# Fitting an antibody to the strands of a histidine kinase

A surface built from β-strands offers a binder an awkward chemical mixture. On this histidine kinase from Streptosporangiales, small polar serines and threonines lay alongside a tryptophan and an arginine, with loops at the margins. Covering such a site means burying nonpolar surface while finding partners for the charges and hydrogen-bonding groups that lose their water.

Target sequence: MRGGQSLAEALEGCLAEWSEQTGIAVETWALPATDVPSPVSSGVMTTMREALSNVEKHSRARTVSVAVTVGRSGLRMTISDNGQGFTLTRAGRGIARMRAAFAEIGGSLSVSSVLGEGTTVTGTVPTRR

Starting antibody Fv: VH: QVQLQESGPGLVKPSETLSLTCTVSGFSLTSYDLHWVRQAPGKGLEWLGVILNGSITYYNTPFTSRLTISVDTSKNQFSLKLSSVTAADTAVYYCARENPFALDHWGQGTLVTVSS VL: EIVLTQSPDFQSVTPKEKVTITCRASQSVQKILHWYQQKPDQSPKLLIKHAKTLESGIPSRFSGSGSGTDFTLTINSLEAEDAATYYCQQSFDLTWTFGQGTKLEIK

Predicted structure:
């Protein structure tokens, strides 16, 4: 992320560039209306790039749906594709990186992948005081 | 096949703890966010809380001091405990699975009556 | 808390009519609003997710629209089996809320 850029602007740019380069359509359900601390935004962007890389390399999806919301209870992100799904042996290290990125910022991340149905990555960072 | 089924006592005395279990099959408890929702007789749906990825819980504000949601992965179950119940806690209680942002699978619901 | 207000609370309807139910959010939920159908003595059933996406297995006479604060569920040609209570629900915040419900009955 560039300095002074909001997380929403960074996500928009990342998704637009990725969609143009890959030819895979992106449907956006929500983007953050408010900013977050720099470590949180960095973890989100790291996870987004890894998840999109997995979609490109493994899914054969034509569409990816994205939501990133920030509310009083915290941040939530979801990346869901309509591709074929994938196996743990190929995506295991990518999943581990995404989980580590969210764990580092105090959150958690899960991945659900079903052969023939697609893959969903969901991460949450609860509000801390 | 994704299934959720609530179980527990149908009658609870005032001031006691309401305890329900949801048994799941067809998916991994720790790969989905799991919710409890209730509905008082003749009333609308009321969200109680969620357990995210089998570990992090959020509760609806009125319930933060009384509600506990937990998982037992060895039994494919997650549970609800609601302490200090009153007649106002009489409702049908549903467990449900979230598939990002929406509740795509619901249990059948179980009526719990709080009465002396 | 994000409050969802449905309109109307109750509507008596005739088969084959077009029926419109609205949901207004107290603040923007972007597209993170969903619709459920609940028939008497049954669990709620997901109809529409993310404002307009029809859930698998739901008849095409159901459609959703809207974004931000104003959302609509439409039943284009009502069937008798559509007599039910309908709820909107937001999950934009981690604290979820439902609308108060809209009951449709057949005349």
């Amino acid at each position: 992320m560039r300095g002074g850029q909001s997380l929403a602007e960074a996500l928009e740019g990342c998704l637009a560039e990725w969609s143009e380069q890959t030819g895979i359509a992106v449907e956006t359900w929500a983007l953050p209306a408010t900013d977050v601390p720099s470590p949180v935004s960095s973890g989100v962007m790291t996870t987004m790039r890894e998840a999109l890389s997995n979609v490109e390399k493994h899914s054969r999806a034509r569409t990816v749906s994205v939501a990133v919301t920030v509310g009083r209870s915290g941040l939530r992100m979801t990346i869901s594709d309509n591709g074929q799904g994938f196996t743990l042996t190929r995506a295991g290290r990518g999943i581990a990186r995404m989980r580590a990125a969210f764990a580092e910022i105090g959150g958690s991340l899960s991945v659900s992948s079903v052969l023939g149905e697609g893959t969903t990555v969901t991460g949450t960072v609860p509000t801390r005081r | 096949q994704v299934q959720l089924q609530e179980s527990g006592p149908g009658l609870v005395k005032p001031s006691e703890t309401l305890s329900l279990t949801c048994t799941v099959s067809g998916f991994s408890l720790t790969s989905y966010d799991l919710h409890w929702v209730r509905q008082a007789p003749g009333k609308g749906l009321e969200w109680l809380g969620v357990i995210l990825n089998g570990s992090i819980t959020y509760y609806n504000t009125p319930f933060t001091s009384r509600l506990t949601i937990s998982v037992d992965t060895s039994k494919n179950q997650f549970s609800l405990k609601l302490s200090s119940v009153t007649a106002a806690d009489t409702a049908v209680y549903y467990c449900a699975r979230e598939n990002p942002f929406a509740l795509d699978h619901w249990g059948q619901g179980t009526l719990v009556t709080v009465s002396s | 808390e994000i409050v969802l207000t449905q309109s109307p609370d109750f509507q008596s309807v005739t088969p084959k009519e077009k029926v419109t139910i609205t949901c207004r959010a107290s603040q923007s939920v972007q597209k993170i609003l969903h619709w459920y159908q609940q028939k008497p003595d049954q669990s709620p059933k997901l109809l529409i997710k993310h404002a307009k996406t029809l859930e698998s297995g739901i008849p095409s006479r159901f459609s959703g629209s809207g974004s931000g604060t104003d959302f609509t569920l439409t039943i284009n040609s009502l069937e008798a089996e559509d007599a039910a209570t309908y709820y909107c629900q937001q999950s934009f915040d981690l604290t979820w809320t439902f609308g108060q419900g809209t009951k449709l009955e057949i005349k």

Residues are numbered sequentially along each chain, without an antibody numbering scheme. Binder residues are marked VH or VL, and unmarked residues belong to the target. All structures were predicted, and every effect came from comparing computed ratings of the interfaces, with nothing measured.

In the starting model, VH D33 and VH E98 formed salt bridges with R76, CDR-L1 lay against the loop from W29 to L31, and CDR-H2 and CDR-L3 met around S73. Each mutant was made from, and compared with, the best design so far, called the parent.

## VH Y58T, VL D93I and VL T95I

VH Y58 rested against S73 and P126 and hydrogen-bonded to the S73 backbone. In CDR-L3, VL D93 only grazed G71 through S73, while VL T95 hydrogen-bonded to S73. The predicted effect of replacing all three was strongly negative.

VH T58 had no lasting contact, and the isoleucines merely brushed the loop. Losing the aromatic ring's reach was a plausible cause, although the substitutions could not be judged separately.

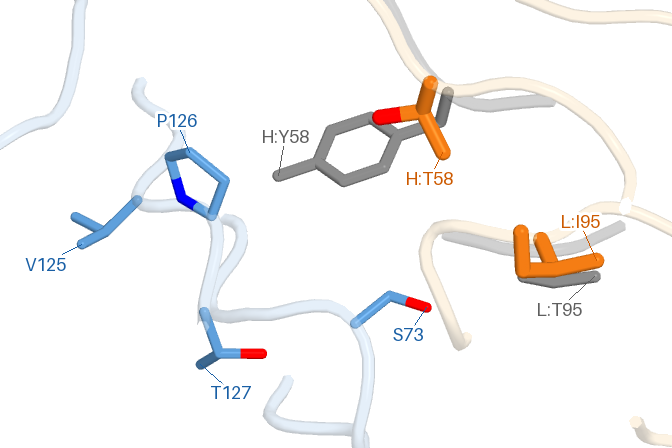
VH Y58T and VL T95I near S73 and P126, with old side chains in gray, new ones in orange and target residues in blue. Dashes in these pictures mark polar contacts in a single prediction; the text goes by what most predictions agree on, which may be fewer bonds.

## VH N53T, VH P100Y and VL K31V

VH N53 hydrogen-bonded to S108 and S110, and VH P100 sat on T78 and T120. VL K31 lay against W29, their backbones joined by a hydrogen bond. This mutant was a far poorer predicted binder.

The antibody could no longer be placed reliably, so its contacts were unreadable. The bulky tyrosine or either β-branched residue might have been responsible.

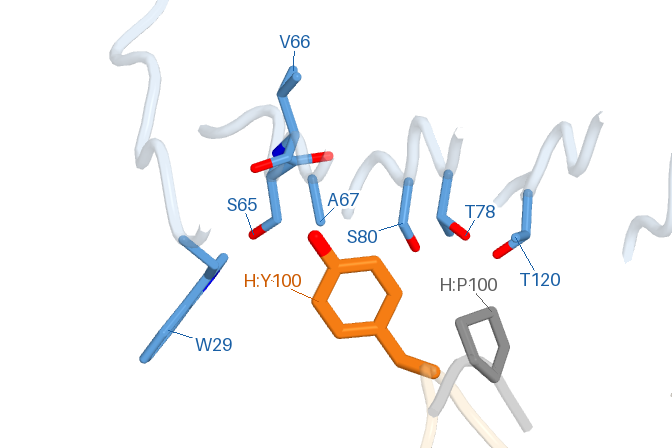
VH P100Y beside target W29, T78, S80 and T120.

## VH I56L

VH I56, in CDR-H2, leaned on P126. Exchanging it for leucine was predicted to be tolerated, with no clear gain, and the parent stayed.

Leucine touched the same proline, suggesting that this nonpolar contact was indifferent to where the side chain branched.

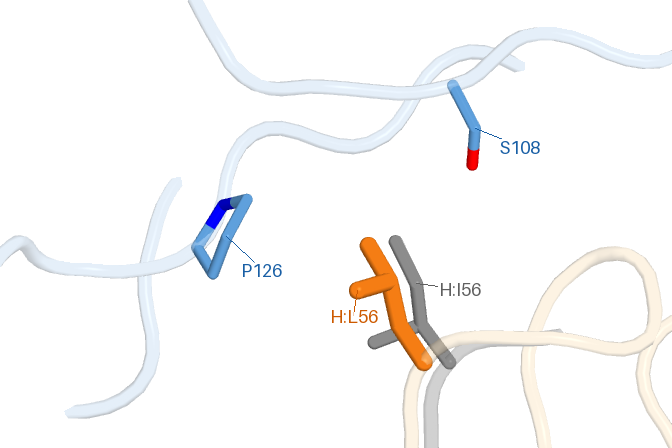
VH I56L next to target S108 and P126.

## VL T95P

Proline replaced VL T95, the CDR-L3 threonine that hydrogen-bonded to S73. Computed binding went up, and this mutant became the parent.

VL P95 gave up that bond and only skimmed R72, so direct contacts did not explain the gain. Proline restricts backbone rotation and may have steadied a useful loop shape.

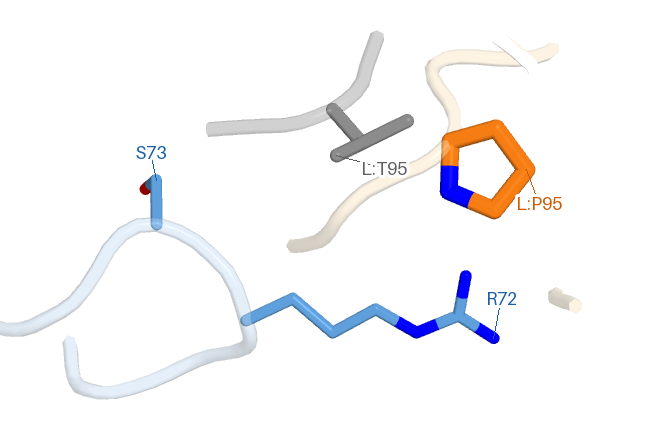
VL T95P alongside target R72 and S73.

## VL I32W

VL I32, in CDR-L1, nestled against W29 and A30. Tryptophan in its place was predicted to be severely damaging.

No dependable binding arrangement emerged. The large indole probably did not fit where isoleucine had met the target loop.

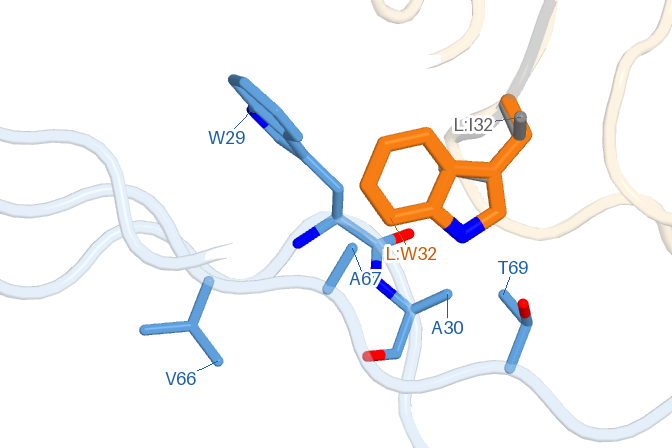
VL I32W overlaid on the parent's pose, near target W29, A30 and T69.

## VL K31N

Asparagine replaced VL K31, which contacted W29 through both packing and a backbone hydrogen bond. The predicted effect was negative.

VL N31 kept both interactions, leaving the loss without an obvious explanation. Lysine's long methylene chain may have suited the neighboring indole better than a short polar amide did.

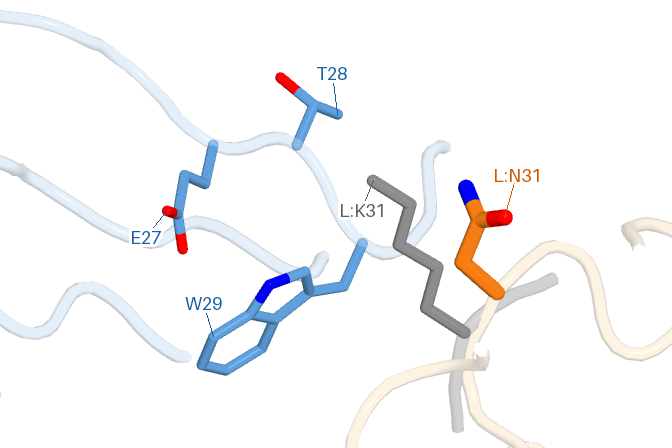
VL K31N with target E27, T28 and W29.

## VH F101E

In the parent, VH F101 of CDR-H3 covered A67, R76 and T78. Changing it to glutamate left computed binding about level, and the substitution was not kept.

VH E101 lay against W29 and hydrogen-bonded to T78, while VH Y58 lost its bond to the S73 backbone. The new interactions may have roughly repaid those surrendered.

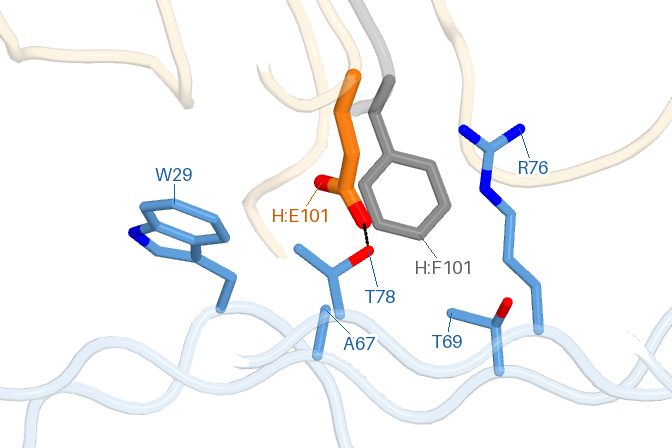
VH F101E among target W29, A67, R76 and T78.

## VL Q30F

VL Q30 touched A30 and hydrogen-bonded to the backbone of L31. With phenylalanine there, the antibody was a much poorer predicted binder.

Its position on the target became uncertain. A phenyl ring cannot reproduce an amide's hydrogen bond, which may have helped hold CDR-L1 in place in this parent.

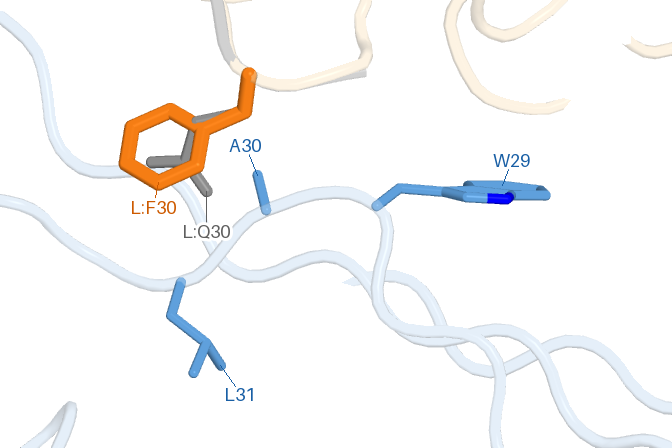
VL Q30F by target W29, A30 and L31.

## VH S31Q, VH D33W and VL Q30F

In CDR-H1, VH S31 scarcely reached S110 and VH D33 paired with R76; VL Q30 held A30 and the L31 backbone. Together, the three substitutions had a neutral predicted effect, and the parent was retained.

VH Q31 reached L88 and S112, and VH W33 traded the salt bridge for packing on R76, T122 and T124. VL F30 kept only the A30 contact, and VH Y58 let go of S73. Since VL Q30F alone had been so costly, the VH pair apparently compensated, perhaps through added packing.

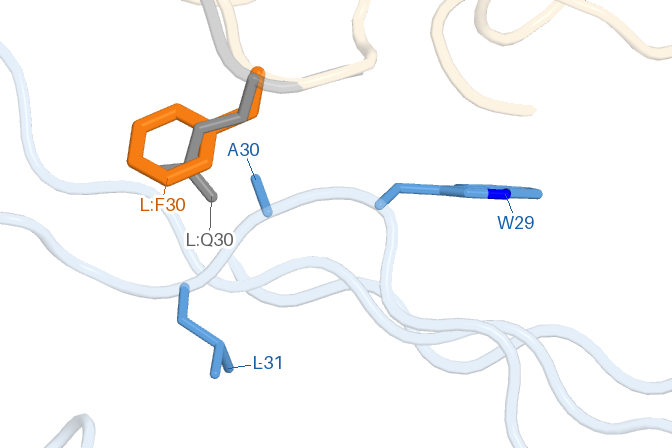
The VL Q30F substitution of this mutant, with target W29, A30 and L31.

## VL K31V

Valine was next placed on its own at VL K31, the packing and backbone partner of W29. Computed binding went down sharply.

The complex had no trustworthy geometry. Like asparagine, valine lacks lysine's reach, and its β-branch may also have disturbed the backbone pairing. This substitution could have sufficed to spoil the earlier triple mutant containing it, though that did not clear its companions.

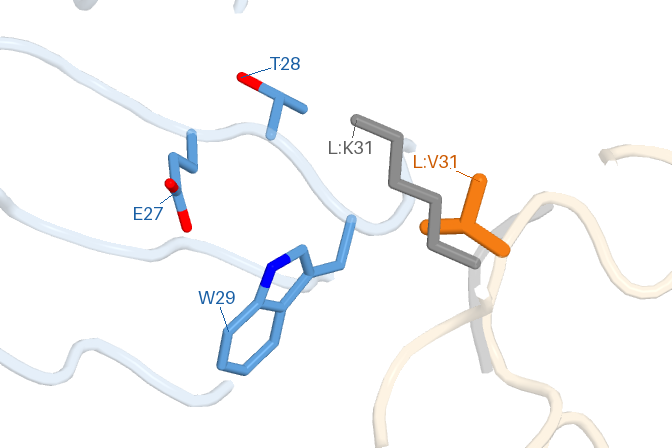
VL K31V facing target E27, T28 and W29.

## VL Q30R, VL F92H and VL L94I

VL Q30 engaged A30 and L31, while in CDR-L3 VL F92 rested on T69 and VL L94 on R72 and S73. The combined change was predicted to be highly damaging.

No convincing placement remained to show new contacts. Losing the glutamine's hydrogen bond was one suspect, but altered CDR-L3 packing could also have contributed.

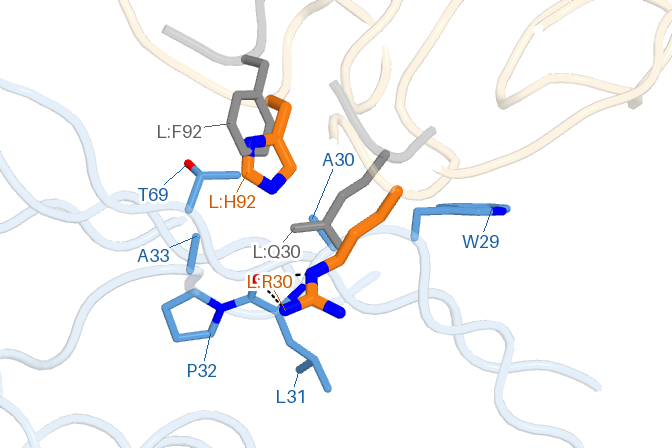
VL Q30R and VL F92H near target A30, L31 and T69.

## VH T57E, VH Y58S and VL Q30Y

VH T57 had no regular target partner, VH Y58 met S73 and its backbone, and VL Q30 met A30 and the L31 backbone. Substituting them produced a far poorer predicted binder.

VH E57 remained out of contact, VH S58 hydrogen-bonded to S73 without packing against it, and VL Y30 touched A30 without bonding to L31. The missing VH ring and VL amide were both plausible causes.

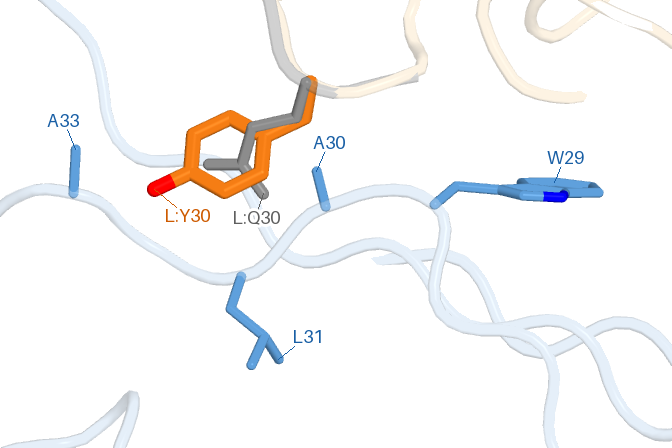
VL Q30Y beside target W29, A30, L31 and A33.

## VH L52Y

VH L52, in CDR-H2, had touched T124 at the start but made no consistent contact in the current parent. The predicted effect of tyrosine here was positive, and it joined VL T95P in the new parent.

VH Y52 settled against T124. Its longer, flat side chain probably spanned a gap that leucine had left open.

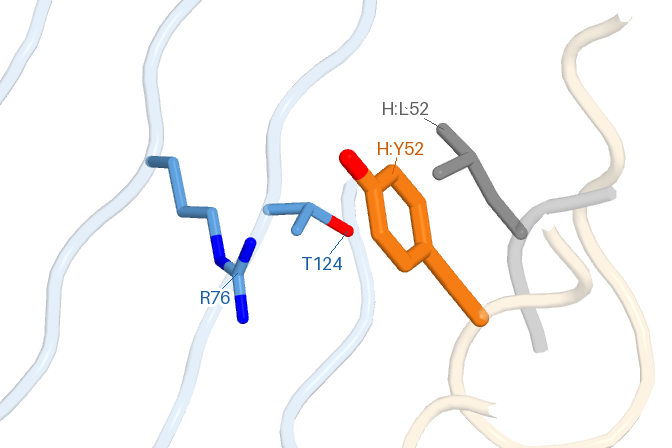
VH L52Y with target R76 and T124.

## VH N53A

By this stage VH N53 only brushed S108, L109 and S110. Trimming it to alanine was predicted to be tolerated, and the parent kept asparagine.

VH A53 made faint contact with S110. The amide apparently contributed little in this background, despite its hydrogen bonds in the starting model.

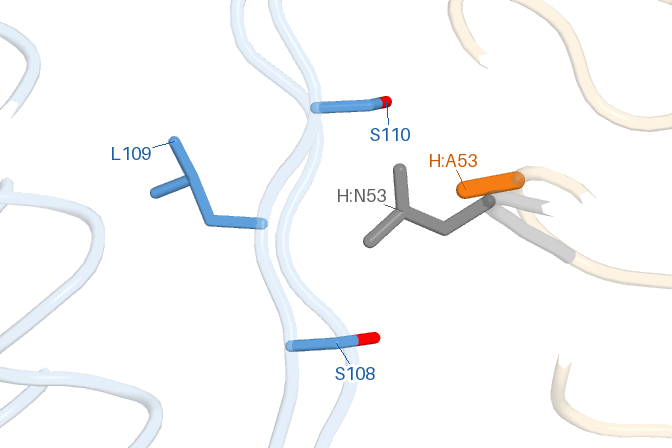
VH N53A along target S108, L109 and S110.

## VH P100E

Glutamate replaced VH P100, which lay over T78 and T120. Computed binding hardly moved, so proline remained.

VH E100 packed against W29 and S80 and hydrogen-bonded to the latter. Elsewhere, VH Y52 gained contact with R76 and VH N53 with S108. These gains may have been offset by losing proline's packing and rigidity, or by partly burying a charge.

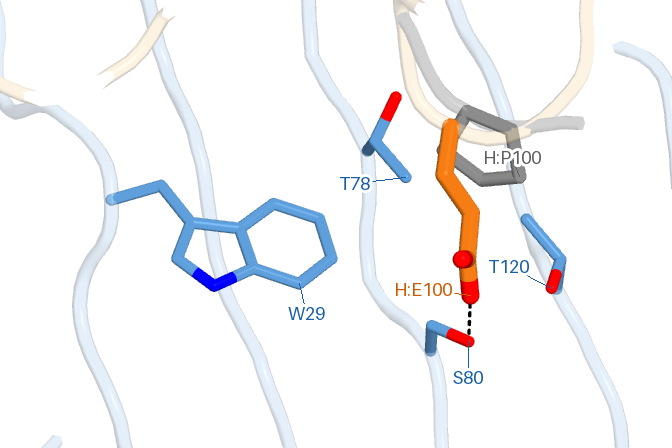
VH P100E amid target W29, T78, S80 and T120.

## VH S31N

VH S31 now sat against S112. Its replacement by asparagine had essentially no predicted effect, and the parent was unchanged.

VH N31 came near L88, R99 and S110 through S112 without engaging any firmly. Such glancing contacts were presumably worth no more than the serine's.

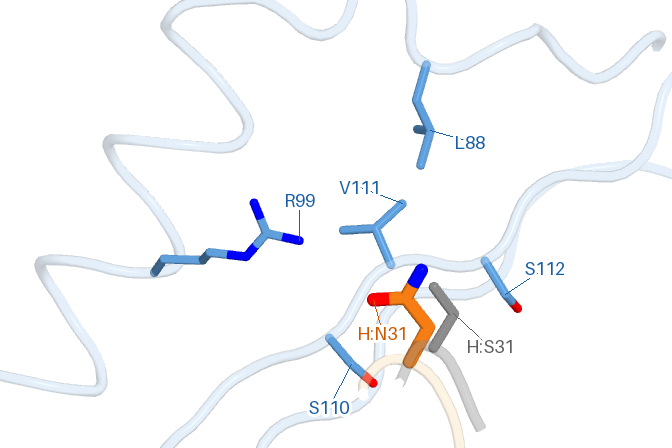
VH S31N near target L88, R99, S110 and S112.

## VH S31N, VH Y58F and VH F101M

VH S31 contacted S112, VH Y58 packed against S73 and bonded to its backbone, and VH F101 covered W29, A67, R76 and T78. This combination was predicted to be advantageous and was carried forward.

VH N31 met L88 and S112, VH F58 lay on S73 and P126 without the hydrogen bond, and VH M101 retained W29, A67 and T78. VH Y52 picked up R76, while VH P100 shifted from T78 and T120 to W29. Flexible methionine may have let the loops settle more closely. VH S31N alone had been neutral, and no single substitution could be credited.

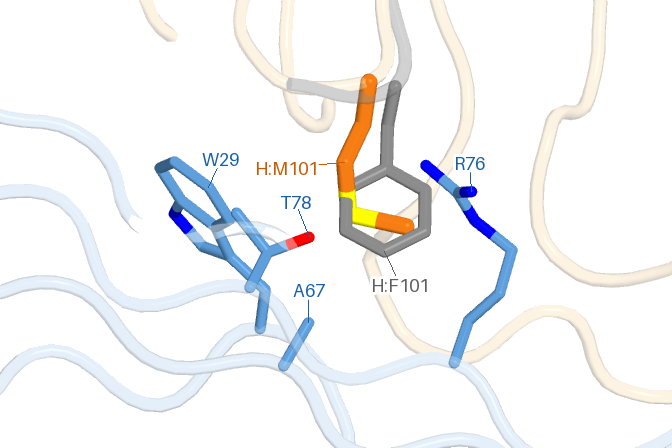
VH F101M with target W29, A67, R76 and T78.

## The resulting design

The best design combined VH S31N, VH L52Y, VH Y58F, VH F101M and VL T95P. It was a far better predicted binder than the start, with a confidently modelled interface.

Final sequence: VH: QVQLQESGPGLVKPSETLSLTCTVSGFSLTNYDLHWVRQAPGKGLEWLGVIYNGSITFYNTPFTSRLTISVDTSKNQFSLKLSSVTAADTAVYYCARENPMALDHWGQGTLVTVSS VL: EIVLTQSPDFQSVTPKEKVTITCRASQSVQKILHWYQQKPDQSPKLLIKHAKTLESGIPSRFSGSGSGTDFTLTINSLEAEDAATYYCQQSFDLPWTFGQGTKLEIK

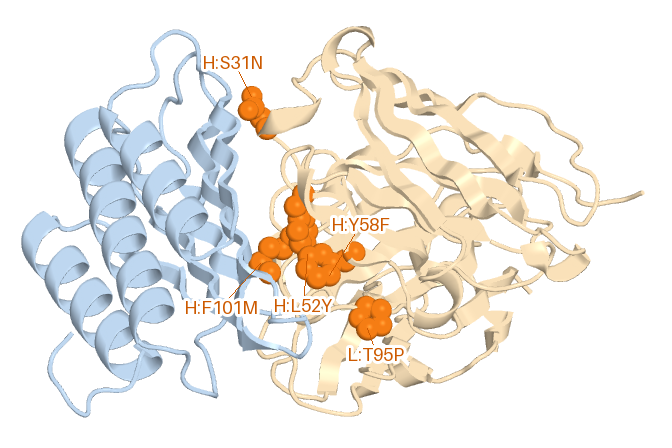
The whole final complex, with the target in pale blue, the binder in pale orange and side chains that differ from the start as orange spheres.

## What this target wanted from a binder

At the W29 to L31 loop, the predictions favored the original CDR-L1: an amide at VL Q30 to bond with the target backbone, a long unbranched side chain at VL K31, and a compact hydrophobe at VL I32. Short replacements at VL 31 and aromatic bulk at VL 30 or VL 32 were best avoided, although VH changes once offset VL Q30F.

Across the strands, the favored design paired R76 with acidic VH D33 and VH E98, though the former was replaceable in one combination and the latter was never varied. Tyrosine at VH 52 reached T124 and, in the final model, also hydrogen-bonded to R76. Methionine at VH 101 covered W29, A67 and T78, at a position that also tolerated glutamate.

Near S73, the predictions favored proline at VL 95 and appeared to prefer a ring at VH 58, with the hydroxyl dispensable; small residues there occurred only in much poorer combinations. VH 31, VH 53, VH 56 and VH 100 each accepted a single substitution with little change. Overall, computed binding was best served by preserving CDR-L1 and refining the packing and loop shape around it.